# Redesigning a minibinder against a glutamine amidotransferase domain-containing protein

Target, a glutamine amidotransferase domain-containing protein from Bacteroidota: MVTIINFGSKKTPLIASVVASCGKENRIVNWDDCIDDDLKSATKLIFSGSPTMFTQADLDPYISKFSFIKNGQIPVLAICFGHQLMGILHGATIFRGEEVRTENKIRVLKKDTLFDGLFPTCEMKEDHTEGISLPAGFIHLATSASYTNEAMRHPTLPLWGVQFHPEVSGSNGEKLIGNFLR

Starting binder, 70 residues: MLTEEEFFDALVEDKNGNNWDRYDEFQAEFFAERGIDPDDFDDEDEYQEAYDEFLEAFRELIEEELEENQ

This is the structural model for those sequences.
């Protein structure tokens, strides 16, 4: 069961559609209704985006509820807001940056299974105004002309974050999500 | 000497440069000259070594130019 944690993005149903097209059962759970049984039944987690801006939000509820991913028990793909939350959980700094609301060229910096078939560059849809610094020790997977930390991975745990929206990036996005699901 | 992250931060901040077009063109030529196909994953360590060599060569070119223009 792939459990999709919904942080409020209108694109969250499109994540579910891509997961289903890869032949995987999935369930959407709202982040504030998420309970331990929802997490224990999951074989993989996907964190959605959100209209919430971390520079304007109380972080404590998110940190309290999702610090458990640092234990590395469940693989996580964190998208946009989720990417930023993963960074915050690992000591990174959120900042307000350039607004990006279009397709952007993503330059892959390291060979990683998440980007199989997408190396060395790929087009992905972006929709954000905040960025996240690279947490200490994380592997820097991708950059763009707009933001340095477009993708990252924990050095030893199965935790990936992407700033872009693969769920609306066509075949490139479907390939990336499919790579995570393997 | 800049860290890899600081180098990319500097390129992102340089809005007047064509550095990312140069990055893309230099990378494509670098791999083509060495017969490296990005879609061929048979030897991941060799591929990563070639990328690291590309990036080192590109950084040496760009950082020197940035110093001359400052």
């Amino acid at each position: 069961m792939v459990t999709i944690i919904n942080f409020g993005s209108k694109k969250t149903p499109l994540i579910a559609s891509v997961v289903a097209s890869c032949g995987k059962e999935n369930r959407i759970v709202n982040w504030d209704d998420c309970i331990d049984d929802d997490l224990k039944s999951a074989t993989k987690l996907i964190f959605s985006g959100s209209p919430t801006m971390f520079t304007q939000a109380d972080l404590d509820p998110y940190i309290s509820k999702f610090s458990f991913i640092k234990n590395g028990q469940i693989p996580v793909l964190a998208i946009c807001f989720g990417h930023q939350l993963m960074g915050i959980l690992h000591g990174a700094t959120i900042f307000r940056g350039e607004e990006v609301r279009t397709e952007n060229k993503i330059r892959v910096l390291k060979k990683d299974t998440l980007f199989d078939g997408l190396f060395p560059t790929c087009e992905m849809k972006e929709d954000h105004t905040e960025g996240i610094s690279l947490p200490a020790g994380f592997i820097h997977l991708a950059t763009s002309a707009s933001y340095t930390n477009e993708a990252m991975r924990h050095p030893t745990l199965p935790l990936w974050g992407v700033q872009f929206h693969p769920e609306v990036s066509g075949s490139n996005g479907e390939k990336l999500i499919g790579n995570f699901l393997r | 000497m800049l860290t890899e992250e600081e180098f990319f931060d500097a390129l992102v901040e340089d809005k007047n440069g064509n550095n990312w077009d140069r990055y893309d063109e230099f990378q494509a030529e670098f791999f083509a000259e060495r017969g490296i196909d990005p879609d061929d994953f048979d030897d991941e360590d060799e591929y990563q070594e070639a990328y690291d060599e590309f990036l080192e060569a590109f950084r040496e070119l760009i950082e020197e130019e940035l110093e001359e223009n400052q």

The site spans target strand residues R107, V108, H140 and T143 and the loops around them: L109 to K111, F119 and P120, L134, and S144 to T148. It mixes nonpolar patches with basic side chains, and the acidic binder meets it with three helices. No assay lies behind these comparisons, as every structure and outcome is computed. Each design is compared with the parent sequence, meaning the best one so far, and each change refers to a binder residue.

## E4Q/E5Q/Y23Q/D39L

In helix 1, E4 forms a salt bridge with target K110 and E5 rests against L134. Y23 in helix 2 packs on target R107, and loop residue D39 grazes F119. The design ranks far worse, with no reliable pose. Losing three acidic groups and an aromatic ring may be too much at once, but no single change can be blamed.

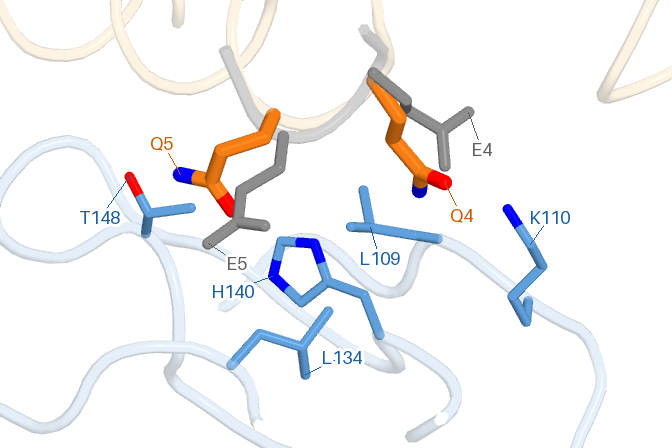
E5Q and E4Q laid onto the parent pose near target L109, K110, L134 and H140, with old side chains gray, new ones orange and target residues blue. Dashes in these pictures mark polar contacts in a single prediction; the text counts only contacts that most of the models share.

## D9Q/V12H/F41E/Q48E

Binder D9 hydrogen bonds to target T148, and V12 lies against A145, S146 and Y147. F41, in a loop, brushes target K111, while Q48 in helix 3 packs on K110 and bonds to the K111 backbone. This is a much poorer predicted binder, and its placement is uncertain. Two nonpolar side chains turn polar and two hydrogen-bonding groups are altered, any of which could matter.

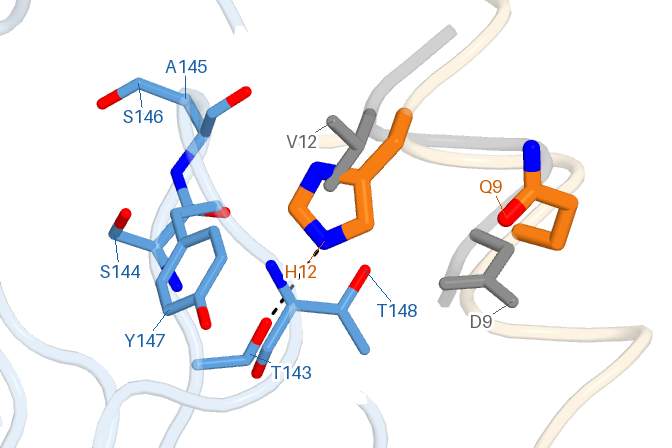
V12H and D9Q beside target residues T143 to T148.

## Y51R

Y51 in helix 3 packs against target L109. With arginine there, the design ranks far worse and finds no convincing pose. A positive charge probably suits neither the leucine nor the neighboring K110 and K111.

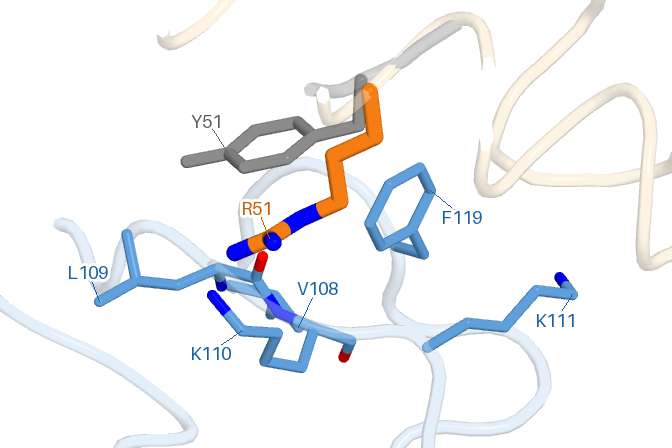
Y51R laid onto the parent pose near target L109, K110, K111 and F119.

## V12I/D24E/Q27Y/E44R

V12 sits on the target's A145 to Y147 loop. In helix 2, D24 pairs with target K105 and R107, and Q27 just reaches P120; E44 in helix 3 packs on K111. The result is a far poorer predicted binder with no dependable pose. E44R puts like charges together, a plausible cost, though the other changes may contribute.

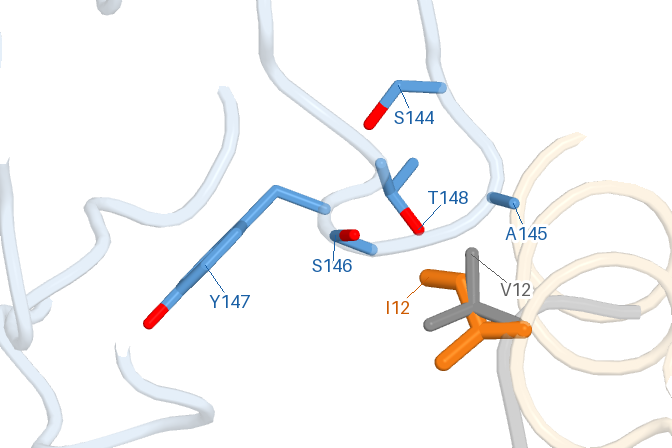
V12I laid onto the parent pose beside target S144 to T148.

## E4Q/E5S/Q27E/Y51L

The old contacts are binder E4 with target K110, E5 with L134, Y51 with L109, and a marginal one between Q27 and P120. This design ranks better and becomes the parent sequence.

Q4 trades the salt bridge for a hydrogen bond to target H140, S5 still touches L134, and E27 has no lasting contact. L51 packs on both L109 and F119, and binder W20 gains a hydrogen bond to the A145 backbone. Leucine may fit the nonpolar patch well, but the credit belongs to the group. E4Q also appeared in the first design, so it is no guarantee of improvement.

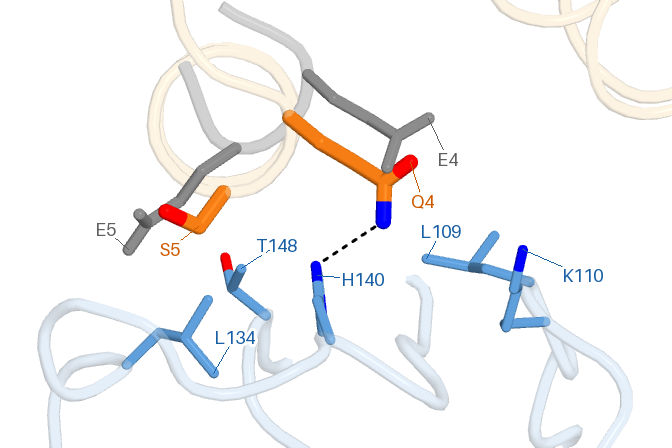
E5S and E4Q near target L109, K110, L134 and H140.

## S5E/Y23F/F41Y/L51F

In the new parent sequence, S5 touches target L134, Y23 touches R107, F41 covers F119 and P120, and L51 meets L109 and F119. The variant ranks worse.

E5 adds a hydrogen bond to the L134 backbone and F23 stays on R107. Y41 moves to target K111, bonding to it, and F51 touches only L109. The W20 bond to A145 and a salt bridge from binder D45 to K111 disappear. The new hydrogen bonds may not repay these losses and the reduced packing on F119.

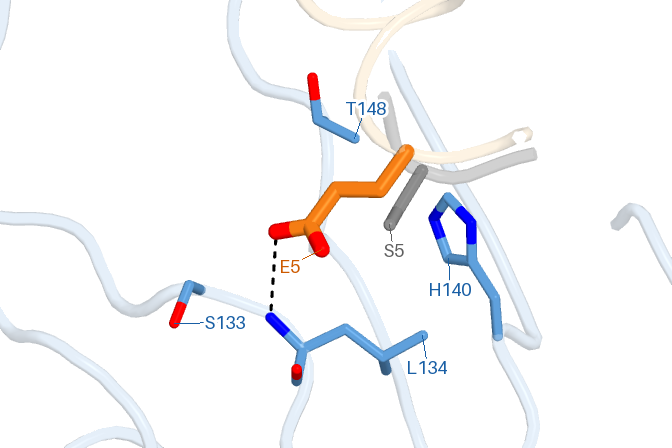
S5E near target S133, L134, H140 and T148.

## P38Q

Loop residue P38 makes only glancing contact with target P120. The ranking is essentially unchanged, so the parent sequence stays. Q38 has no regular partner, while binder F8 picks up H140 and L51 loses F119. The proline seems to contribute little.

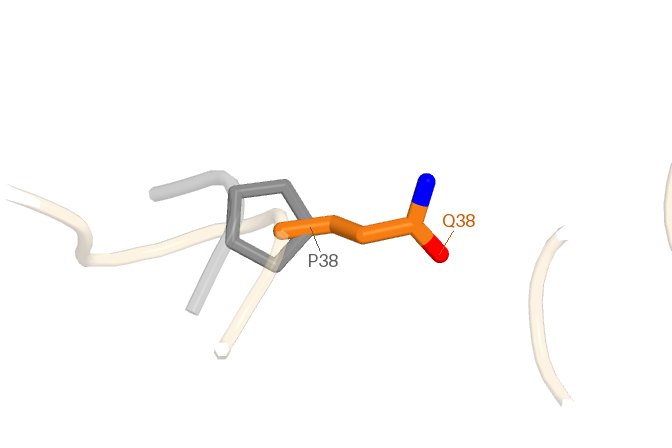
P38Q, with no target residue close enough to draw.

## L55W

L55 in helix 3 lies at the edge of the interface, just reaching target L109. Tryptophan makes this a much poorer predicted binder. W55 forms no persistent contact, and both the Q4 bond to H140 and a salt bridge from binder K15 to target E98 are lost. Such distant effects suggest that the bulky ring disturbs how the helices sit.

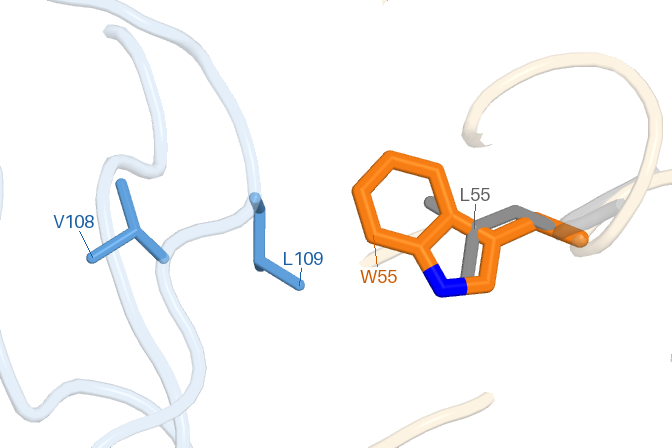
L55W near target V108 and L109.

## S5A/D9P/F41V/D45G

S5 touches target L134, and D9 holds T148 through packing and hydrogen bonds, one involving backbone. F41 rests on F119 and P120, and D45 in helix 3 pairs with K111. The design ranks far worse, without a trustworthy pose. Proline and glycine both tend to destabilize helices, and here they also remove polar contacts, so shape and interface may suffer together.

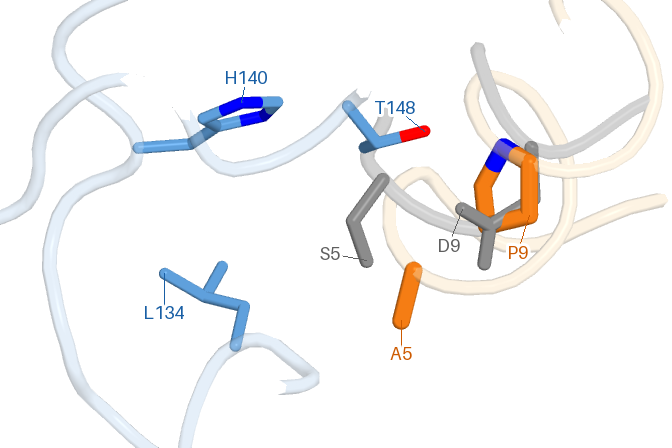
D9P and S5A near target L134, H140 and T148.

## W20L

W20 in helix 2 packs on target R107, S144 and A145 and hydrogen bonds to the A145 backbone. Leucine gives a poorer predicted binder. L20 keeps only the packing on A145, probably because it lacks both the reach of the indole ring and its NH donor.

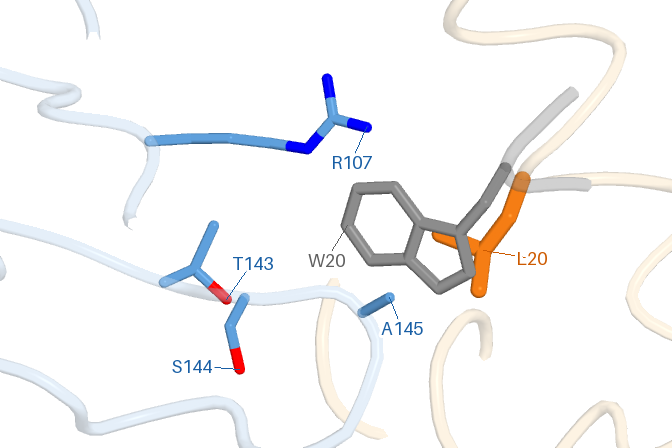
W20L beside target R107, T143, S144 and A145.

## N19R

N19 in helix 2 has no consistent contact with the target. The design ranks better, and R19 is carried forward. It has no target partner either, and the packing of Y23 on R107 and of L51 on F119 drops away, so the contacts do not explain the gain. Arginine may stabilize the helix, as it generally favors that shape more than asparagine does.

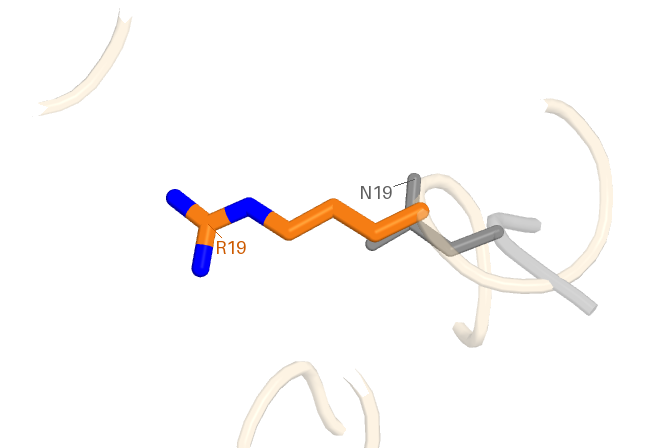
N19R, with no target residue near enough to show.

## L51E

L51 now packs on target L109 alone. Glutamate ranks far worse and leaves the pose unresolved. With arginine also faring badly here, the likely requirement is an uncharged side chain against L109.

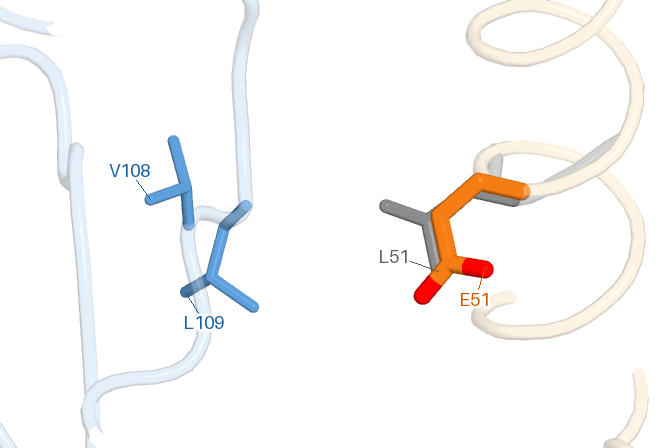
L51E near target V108 and L109.

## F7L

F7 in helix 1 makes no sustained target contact. The leucine version is a better predicted binder and becomes the parent sequence. L7 also stays off the target, but binder Q4 now packs on L109. The benefit is presumably indirect, perhaps a small adjustment in how helix 1 settles.

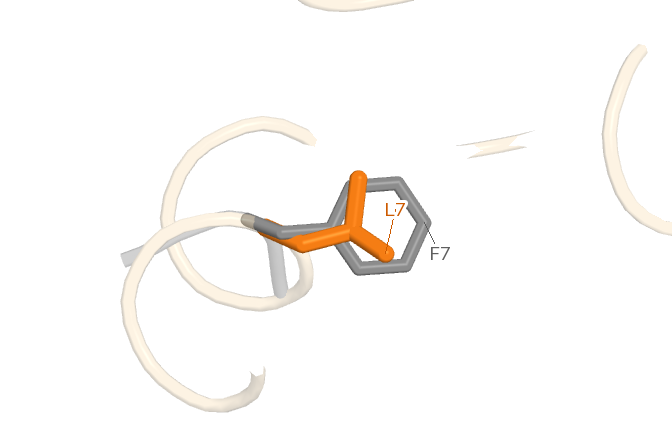
F7L, with no target residue within drawing range.

## Y23L

Y23 at this point only skims target R107 and L109. With leucine, the design ranks far worse. L23 does pack on R107, and L51 regains F119, but W20 loses its bond to the A145 backbone. The tyrosine may help position W20; that bond also vanished in the design containing Y23F.

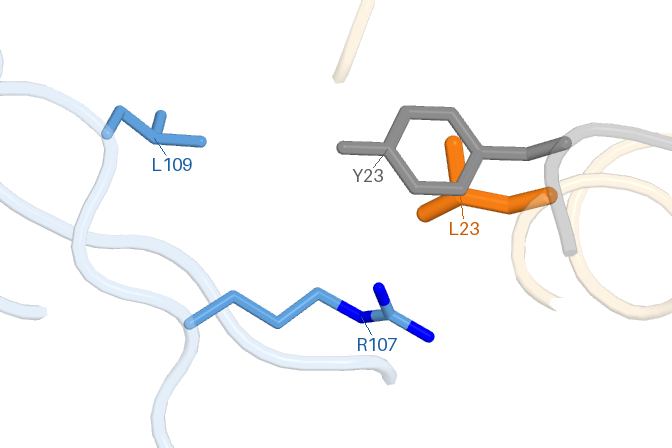
Y23L beside target R107 and L109.

## F8I/D9Y/D24W/Y47L

F8 in helix 1 packs on target L109, T143 and T148, and D9 bonds to T148. D24 pairs with R107, and Y47 in helix 3 covers F119 and P120. This is a far poorer predicted binder, with no credible placement. All three helices have contacts altered, swapping rings for smaller groups and acids for bulky rings, so the individual costs are unknown.

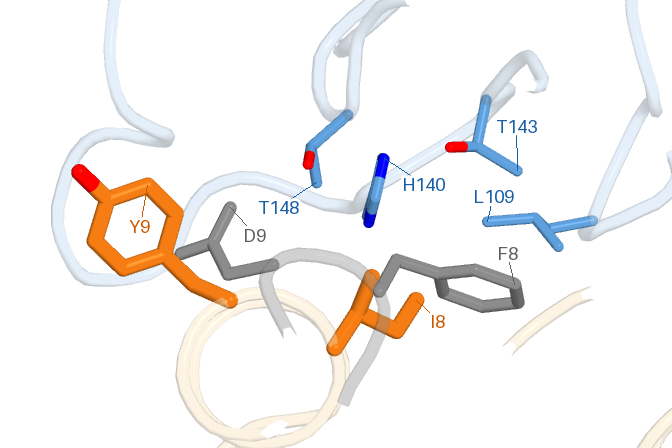
F8I and D9Y near target L109, H140, T143 and T148.

## L61I

L61 in helix 3 has no stable contact with the target. The design ranks about level, and the parent sequence keeps its leucine. I61 makes no regular contact either, consistent with a mild swap outside the interface.

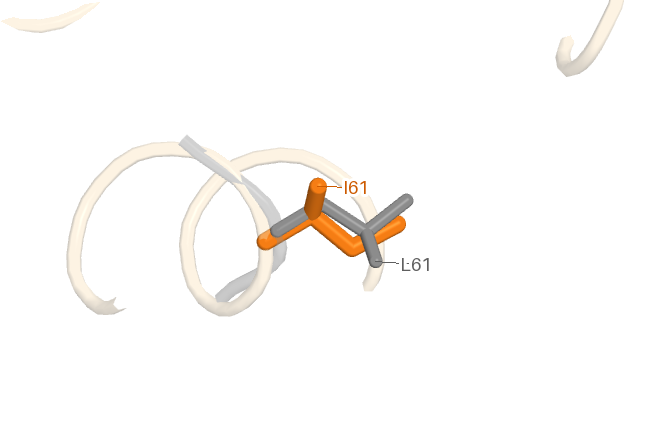
L61I, with no target residue close enough to appear.

## W20N

W20 still spans target R107, S144 and A145 and bonds to the A145 backbone. Asparagine ranks far worse, yielding no reliable pose. It can donate a hydrogen bond but is short and polar. Alongside W20L, this suggests that broad packing is central to the tryptophan's role.

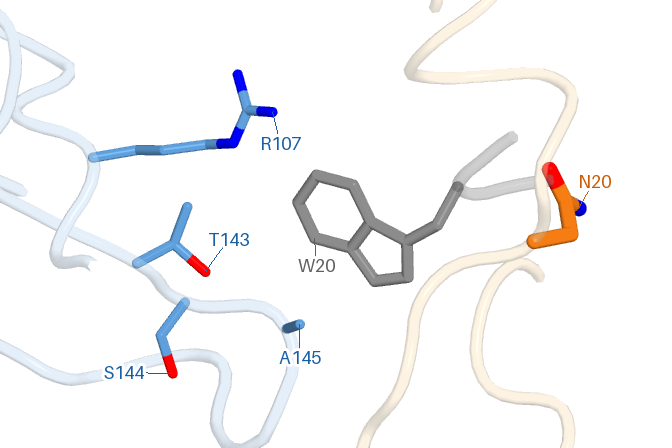
W20N beside target R107, T143, S144 and A145.

## D45Q

D45 in helix 3 forms a salt bridge with target K111. The neutral replacement is a poorer predicted binder. Q45 hardly reaches the lysine, so the lost charge pairing is the likely cause.

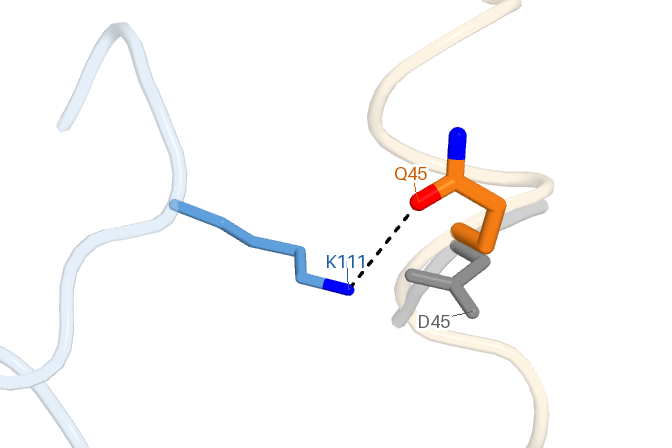
D45Q next to target K111.

## The final design

The best design carries E4Q/E5S/F7L/N19R/Q27E/Y51L. It ranks far better than the start, and its interface is predicted with confidence.

Final sequence: MLTQSELFDALVEDKNGNRWDRYDEFEAEFFAERGIDPDDFDDEDEYQEALDEFLEAFRELIEEELEENQ

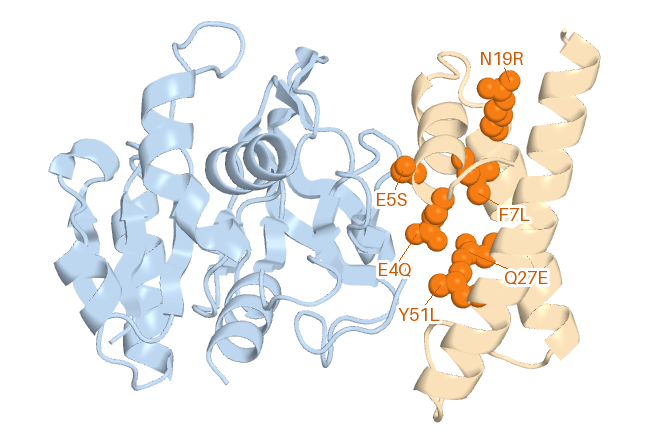
The whole final complex, with the target pale blue, the binder pale orange and side chains that differ from the start as orange spheres.

## What this target wants from a binder

The predictions favor tryptophan at binder position 20, lying across target R107, S144 and A145 and bonding to the A145 backbone. They also favor an uncharged, hydrophobic residue at 51 against L109, and an acid at 45 for K111. Single changes support each of these.

Other contacts in the final model were changed only in groups, so their individual needs are less certain. In helix 1, binder Q4 bonds to target H140, S5 touches L134, F8 packs on L109, T143 and T148, D9 bonds to T148, and V12 meets S146 and Y147. Acidic D24 and E27 both pair with target R107. Aromatic F41 and Y47 cover F119 and P120, E44 packs on K111 and F119, and Q48 bonds to the backbone of L109 and K111.

Positions with little or no contact matter too: the predictions prefer leucine at 7, arginine at 19 and tyrosine at 23. They argue against either charge at 51, a smaller residue at 20, leucine at 23, tryptophan at 55 and neutralizing 45.